User: What surface does the binder cover on this target, a peptidase M13 C-terminal domain-containing protein from Aphanomyces?
Target: MVDYTMAMRAQSIAEQYGNFTAQSEVTGKVIGKVDGRLTLGETIADNGGVKASFRAYQEYIKTHESKYTKEAGEKLFFVSMVQPYCAKLKDPTLQLTLTDSHPPNRFRVFGALQNNFDFARVFQCQSGTFMNPNSKCILWE
Starting binder, a 68-residue minibinder: VSKIFDKFSGQTVIMLFKDAYQYAYNNPDNYTDEEVREAFKKALKKNGQPDLSEEEYEDVIEIIRDLR

Folding the sequences together gives this model.
């Protein structure tokens, strides 16, 4: 049976990512927009994976000594999550990526973190800002 | 208690959960424990990682169960 609530949550993610506009790193000119539906399988996985792995990290630190405070360790989790996505793309590669089932790396990070309450808490993001929008796409309750 | 961070780096753990959700994303609220186990097992294989012990699988299953 198709879960209509899940279908509405997936549509929310598709709309969120579909509003990302890719711009040239050289000129600032708009190259195109992310295709939220084409990329939906990957963006759902990104959102679920970050949430589950952060919860696993939180459980891990309850029983393991760390050189880092809880606050520092949680920040380092998210820094480690985003580091592989820091590369800039040249315009031809960016244009090709917009037709792929994977969104450009920047928007994989932005979209997943915008929906993540733990990220907003850990980095003390003010409500309503770009990285902590008031409206969040929540796949799990 | 999760032991998966003893075995894998943080980036590997993130990728394992992402791939597990990709294998099982159709109805994340309704996955059985066995479906979670199988999805994570597929993620381990895709990423060239060793299989988990039963205790480690139970930790993964519990994490996903708590998010439902």
């Amino acid at each position: 049976m198709v879960d209509y609530t899940m279908a509405m949550r997936a549509q929310s993610i598709a709309e969120q990512y579909g509003n990302f506009t890719a711009q040239s790193e050289v000129t600032g000119k708009v190259i195109g927009k992310v295709d939220g539906r084409l990329t939906l399988g990957e963006t759902i996985a990104d959102n679920g994976g970050v949430k589950a792995s952060f919860r696993a990290y939180q459980e891990y630190i309850k029983t393991h000594e760390s050189k880092y405070t809880k606050e520092a360790g949680e920040k380092l989790f998210f820094v480690s999550m985003v580091q592989p996505y820091c590369a800039k793309l040249k315009d031809p590669t960016l244009q090709l990526t917009l037709t792929d089932s994977h969104p450009p790396n920047r928007f994989r990070v932005f979209g997943a973190l915008q929906n993540n309450f733990d990220f907003a808490r850990v980095f003390q993001c003010q409500s309503g800002t770009f990285m902590n929008p008031n409206s969040k796409c929540i796949l799990w309750e | 208690v999760s032991k998966i961070f003893d075995k894998f780096s943080g980036q590997t753990v993130i990728m394992l959960f992402k791939d597990a959700y990709q294998y099982a994303y159709n109805n994340p609220d309704n996955y059985t424990d066995e479906e979670v186990r199988e999805a994570f097992k597929k993620a381990l294989k895709k990423n060239g990682q060793p299989d988990l012990s039963e205790e480690e699988y139970e930790d993964v299953i519990e994490i996903i169960r708590d998010l439902r």

Reply: It covers a mostly helical face. The target's small Ala45, Gly48, Gly49, Ala52 and Ser53 form the middle, bordered by Phe77, Met81, Trp140 and the charged Glu42, Asp46 and Arg55. The binder's second helix lies across this face. All structures and outcomes here are computed predictions, unchecked by experiment.

User: With the starting binder as the baseline, one variant changes phenylalanine 5 to isoleucine, aspartate 29 to glycine and leucine 67 to threonine. Phe5 rests on the target's Ala56, Tyr57 and Tyr60, Asp29 pairs with Arg9, and Leu67 meets Lys51, Ala52 and Arg55. Is predicted binding weaker?

Reply: Yes, weaker, with no reliable placement on the target. Shrinking two hydrophobic side chains may cost packing, but the changes cannot be separated.

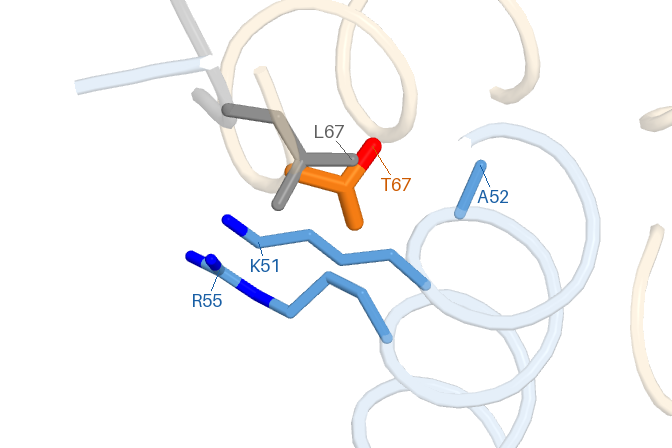
Leucine 67 to threonine, overlaid on the earlier pose near Lys51, Ala52 and Arg55, with the old side chain gray, the new orange and target residues blue. Only one of the repeated predictions is pictured each time, with dashes for its possible hydrogen bonds; the text follows the consensus of the predictions, so the two can differ.

User: Take phenylalanine 17 to aspartate, lysine 18 to isoleucine and aspartate 29 to lysine. Phe17 covers the target's Gly49, Ala52, Ser53 and Ala56, Lys18 bonds to Asp46 and Tyr85, and Asp29 to Arg9. Is this a predicted improvement?

Reply: No, a regression, and the pose is uncertain. Burying a charge at 17 and losing the salt bridges could each contribute.

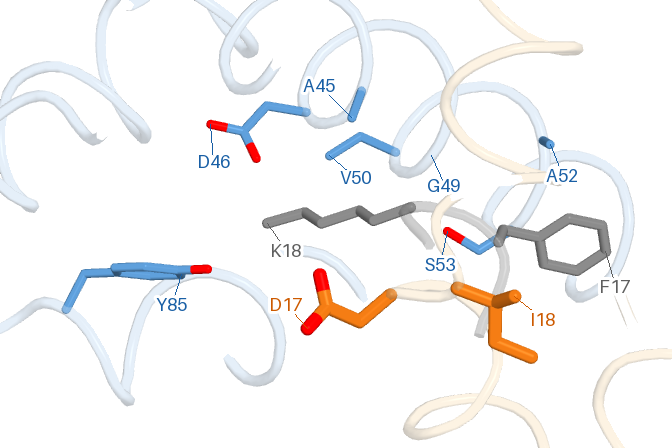
Phenylalanine 17 to aspartate and lysine 18 to isoleucine, overlaid on the earlier pose near target Asp46, Ala52 and Tyr85.

User: Gln22 hydrogen-bonds to the target's Glu42, and Asp29 pairs with Arg9. Do glutamine 22 to lysine and aspartate 29 to leucine sacrifice predicted strength?

Reply: No, it improves, and this becomes the baseline. Lys22 forms a salt bridge with Glu42, while Leu29 settles against the target's Met6 and Trp140. Either the charge pairing or the nonpolar contact could outweigh the lost bridge.

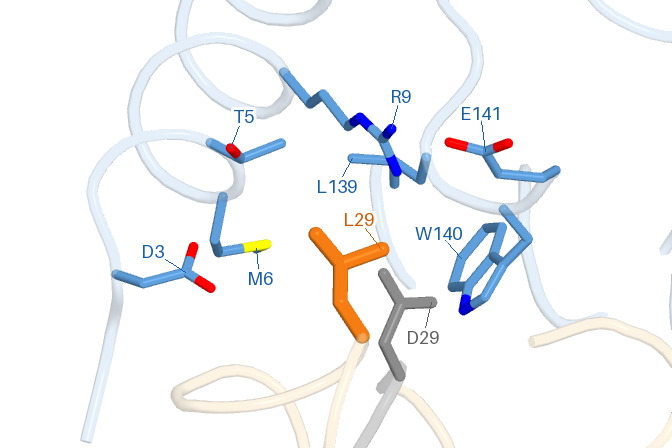
Aspartate 29 to leucine, with target Met6, Arg9 and Trp140.

User: Val13 only grazes the target's Ser53. Does valine 13 to leucine weaken modelled binding?

Reply: Yes, greatly, and no dependable pose remains. Such a light contact does not explain the loss, though there may be no room for a longer side chain.

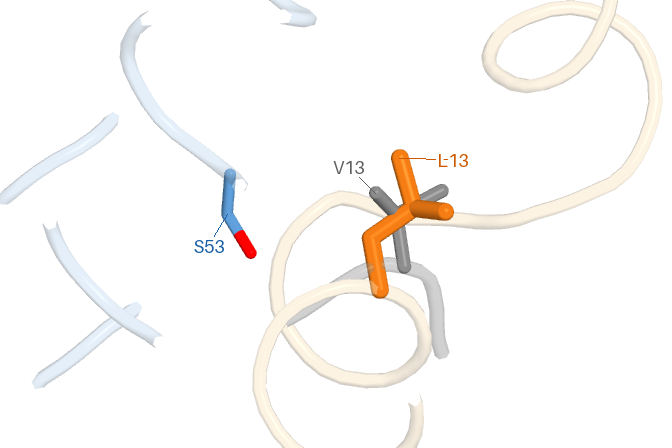
Valine 13 to leucine, beside target Ser53.

User: Consider tyrosine 21 to phenylalanine, lysine 22 to glutamine and asparagine 27 to tyrosine. Tyr21 lies on the target's Ala45, Gly48, Gly49, Ala52 and Trp140, Lys22 pairs with Glu42, and Asn27 has no lasting partner. Does predicted binding improve?

Reply: No, it regresses sharply, leaving the placement unresolved. Gln22 cannot form the salt bridge, but the starting binder docks with it, so the other changes or their combination probably matter.

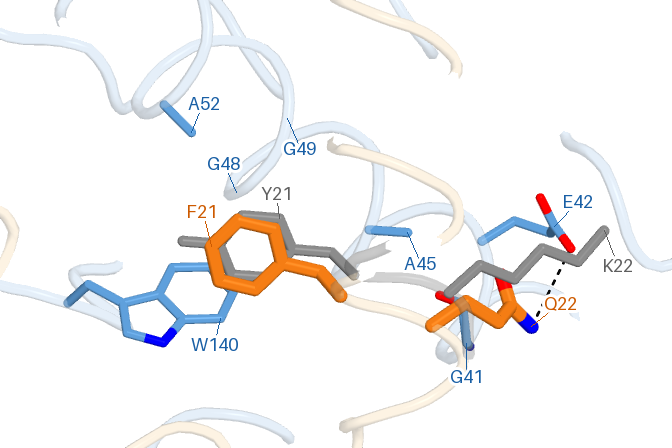
Tyrosine 21 to phenylalanine and lysine 22 to glutamine, near target Glu42, Ala52 and Trp140.

User: Suppose isoleucine 4, isoleucine 14 and tyrosine 21 all go to leucine, and tyrosine 25 to phenylalanine. Ile4 brushes the target's Ala56, Ile14 meets Ser53, Phe77 and Met81, Tyr21 spans Ala45 to Trp140, and Tyr25 touches Leu40, Gly41 and Ile44. Is predicted strength sacrificed?

Reply: Yes, it is. Leu4 makes no stable contact, Leu14 trades the target's Phe77 for Gly49 and Val50, and Phe25 touches Ile44 and Trp140. Leu21 keeps only Gly48, suggesting that a ring covers this flat patch better, though other changes share the blame.

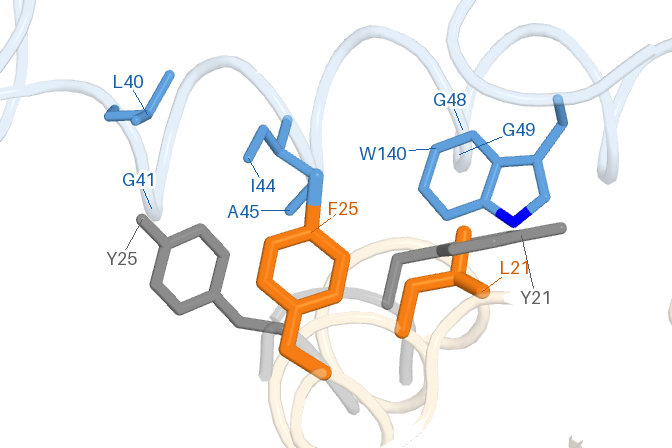
Tyrosine 21 to leucine and tyrosine 25 to phenylalanine, near target Ile44, Gly48 and Trp140.

User: Another variant has glutamine 11 to arginine, lysine 18 to glycine, lysine 22 to glutamate and proline 28 to leucine. Gln11 bonds to the backbone of the target's Ser80, the lysines pair with Asp46 and Glu42 respectively, and Pro28 touches Met6. Is it a weaker binder in the predictions?

Reply: Yes, far weaker, with no trustworthy pose. Both salt bridges become impossible, Glu22 may repel Glu42, and glycine may loosen the helix.

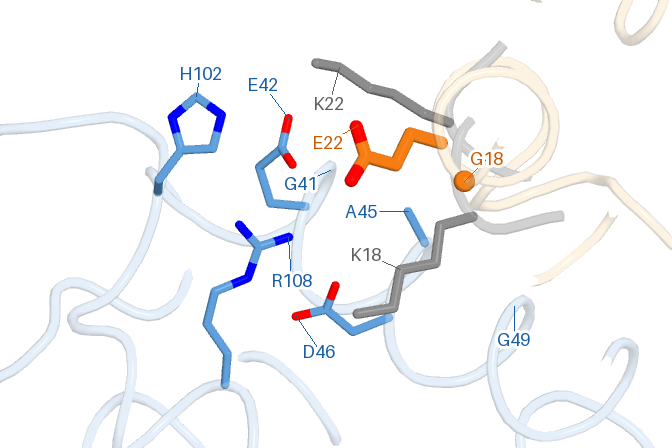
Lysine 18 to glycine and lysine 22 to glutamate, overlaid on the earlier pose near target Glu42 and Asp46.

User: Asn30 just skims the target's Asp3. Is asparagine 30 to lysine a predicted improvement?

Reply: No, it is about level, so the baseline stays. Lys30 finds no lasting partner, probably because this loop position is peripheral.

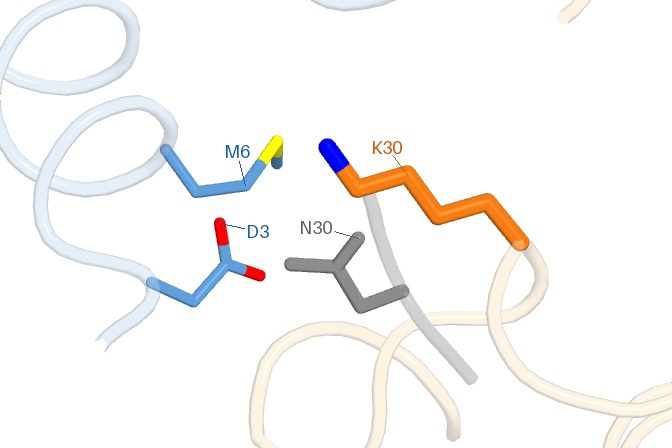
Asparagine 30 to lysine, near target Asp3 and Met6.

User: Lys18 lies against the target's Ala45 and Gly49 and bonds to Asp46 and Tyr85, close to the like-charged Arg108. Does lysine 18 to arginine cost predicted strength?

Reply: No, strength improves, and Arg18 joins the baseline. It loses the Tyr85 bond but forms salt bridges with both Glu42 and Asp46, plus a hydrogen bond to Glu42's backbone. Its longer reach and broad charged tip probably suit this acidic patch, despite Arg108.

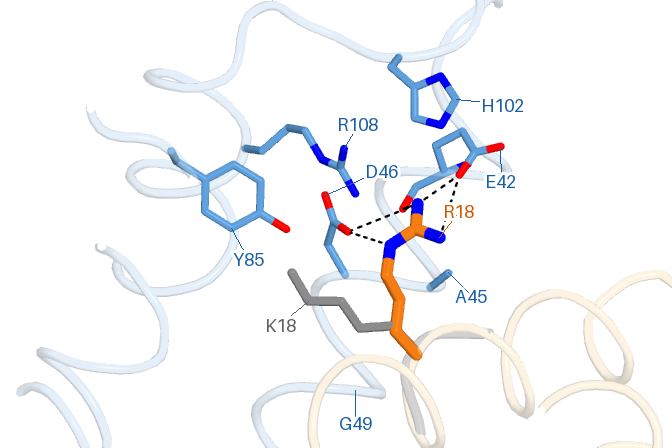
Lysine 18 to arginine, with target Glu42, Asp46, Tyr85 and Arg108.

User: Tyr21 now sits on the target's Gly48, Ala52 and Trp140. Does tyrosine 21 to glutamate weaken computed binding?

Reply: Yes, it does. Glu21 touches the target's Ile44, Ala45, Gly48 and Trp140 but leaves Ala52. This nonpolar surface likely offers little compensation for stripping water from a charge.

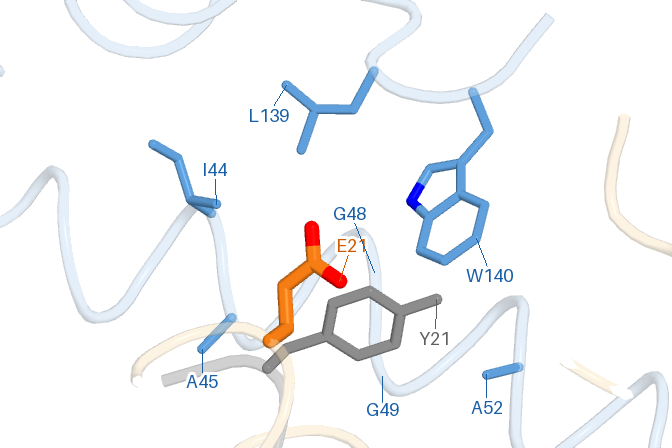
Tyrosine 21 to glutamate, with target Ile44, Gly48, Ala52 and Trp140.

User: Take isoleucine 14 to leucine, arginine 18 to leucine, tyrosine 21 to aspartate and tyrosine 25 to methionine. In order, the old residues contact the target around Met81, Asp46, Ala52 and Ile44. Is an improvement predicted?

Reply: No, a large regression, without a credible pose. Losing the charge at 18 and putting an acid at 21 are plausible causes, though neither is isolated.

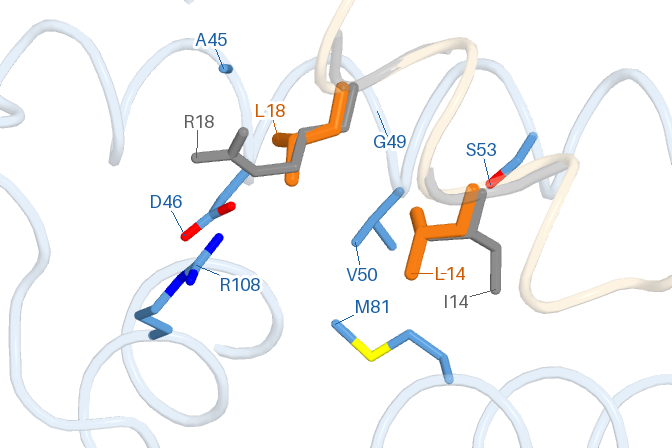
Isoleucine 14 to leucine and arginine 18 to leucine, overlaid on the earlier pose near target Asp46 and Met81.

User: Ile14 meets the target's Phe77 and Met81, Arg18 its acidic pair, and Tyr21 its Ala52 and Trp140. Do isoleucine 14 to proline, arginine 18 to glutamate and tyrosine 21 to methionine sacrifice predicted strength?

Reply: Yes, heavily, and the docking is unclear. Proline may distort the helix, Glu18 would face like charges, and Met21 lacks a ring.

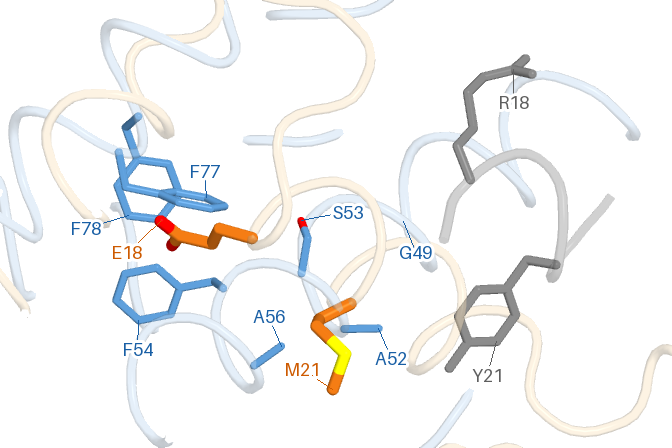
Arginine 18 to glutamate and tyrosine 21 to methionine, overlaid on the earlier pose with target Ala52, Ser53 and Phe77.

User: Consider isoleucine 4 to leucine, phenylalanine 5 to leucine, glutamine 11 to glutamate and arginine 18 to valine. Ile4 has no steady partner, Phe5 rests by the target's Tyr57 and Tyr60, Gln11 meets Ser80 and Pro84, and Arg18 bridges Glu42 and Asp46. Is modelled binding weaker?

Reply: Yes, much weaker, with no convincing placement. Valine cannot pair with the acids, and Glu11 cannot donate a side-chain hydrogen bond. Either could matter, as could losing the ring at 5.

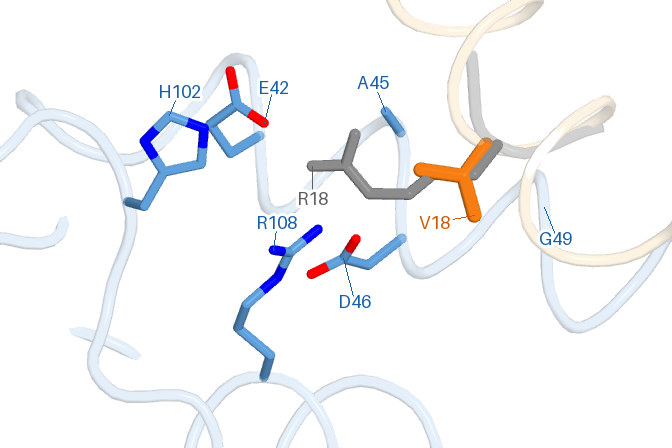
Arginine 18 to valine, near target Glu42 and Asp46.

User: Tyr25 touches the target's Met6 and Ile44, and Tyr31 grazes Trp140. Do tyrosine 25 to leucine and tyrosine 31 to methionine improve predicted binding?

Reply: No, it is about the same, and neither is kept. Both new residues lack stable contacts, while the binder's Leu29 picks up the target's Leu139 and Trp140. These tyrosines may contribute little, or Leu29 may compensate.

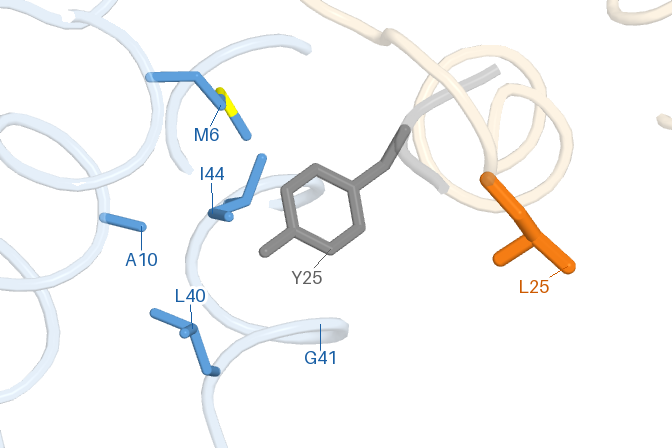
Tyrosine 25 to leucine, near target Met6 and Ile44.

User: Take isoleucine 14 to phenylalanine, tyrosine 21 to phenylalanine, leucine 29 to tyrosine and aspartate 66 to serine. Ile14 meets the target's Ser53, Phe77 and Met81, and Tyr21 its Gly48, Ala52 and Trp140. Leu29 and Asp66 currently lack steady partners. Is predicted strength sacrificed?

Reply: No, it improves, and all four enter the baseline. Phe14 reaches the target's Gly49, Val50, Met81 and Tyr85, Phe21 keeps the tyrosine's contacts, Tyr29 touches Trp140, and Ser66 hydrogen-bonds to Arg55. The added packing and bonding may outweigh the loss of Arg18's salt bridges, but no single change earns the credit. Phe21 is evidently tolerated in this setting.

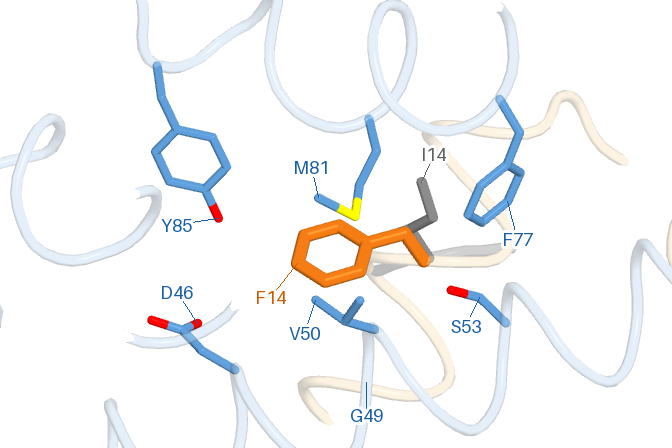
Isoleucine 14 to phenylalanine, with target Gly49, Val50, Met81 and Tyr85.

User: Gly10 makes no lasting contact. Does glycine 10 to proline weaken predicted binding?

Reply: No, it is essentially unchanged, and the baseline stands. Pro10 nestles against the target's Phe77 and Ser80, but the binder's Asp6 loses its hydrogen bond to His64, perhaps cancelling the gain.

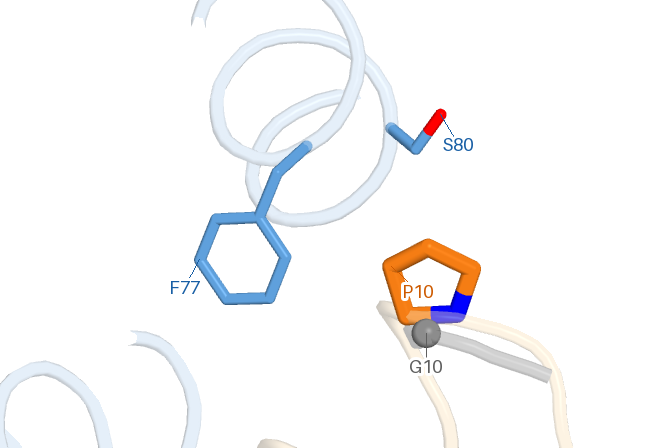
Glycine 10 to proline, beside target Phe77 and Ser80.

User: Suppose glycine 10 to proline comes with serine 2 to glutamine and phenylalanine 17 to tyrosine. Ser2 touches the target's Tyr60, and Phe17 its Ala52 and Ser53. Is this a predicted improvement?

Reply: Yes, an improvement, and all three are kept. Gln2 extends to the target's Ala56 and Glu59, Tyr17 adds Ala56, and Pro10 again meets Phe77 and Ser80. The binder's Leu67 also gains Trp140 and a backbone bond to Glu141. Since proline alone is neutral, the gain probably involves Gln2, Tyr17 or both.

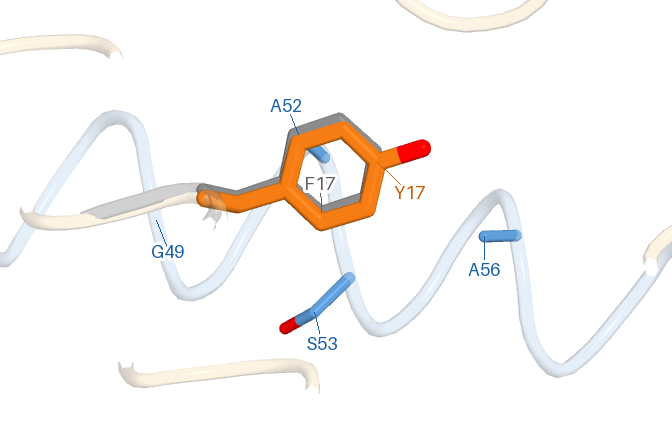
Phenylalanine 17 to tyrosine, with target Ala52, Ser53 and Ala56.

User: Which design is best overall?

Reply: That last variant, predicted to bind far better than the starting binder, with a confidently modelled interface.
Final binder: VQKIFDKFSPQTVFMLYRDAFKYAYNNPYNYTDEEVREAFKKALKKNGQPDLSEEEYEDVIEIIRSLR

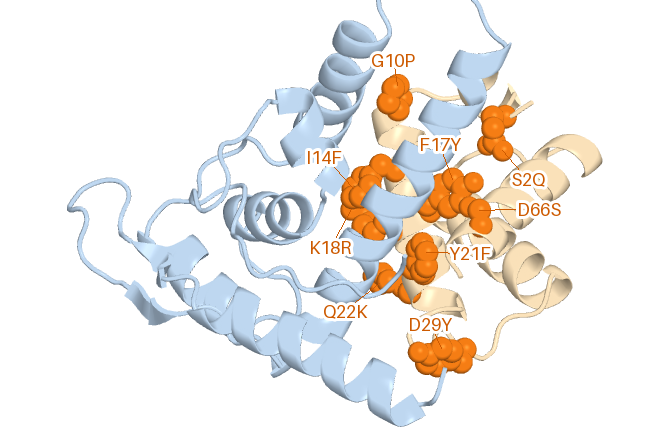
The final complex, with the target pale blue, the binder pale orange and side chains that differ from the start as orange spheres.

User: What does this target want from a binder?

Reply: The predictions favor aromatic rings at binder positions 14, 17 and 21, covering the target's small residues from Ala45 to Ala56, with Phe5 alongside Tyr57 and Tyr60. They favor positive side chains at 18 and 22, facing the target's Asp46 and Glu42. Arginine beats lysine at 18 in a direct comparison, although in the final model it packs against Asp46 and hydrogen-bonds to Tyr85 without a salt bridge.

Around this core, the favored binder has Gln11 and Ser66 hydrogen-bonding to the target's Ser80 and Arg55, Pro28 and Tyr29 against Met6, and Ile63 and Leu67 against Ala52 and Arg55. Binder positions 25, 30 and 31 appear more tolerant.

The clearest things to avoid are leucine at 13 and glutamate at 21, each unfavorable alone. Acids at 17, 18 or 22, uncharged residues at 18 and proline at 14 also look unfavorable, but appear only alongside other changes.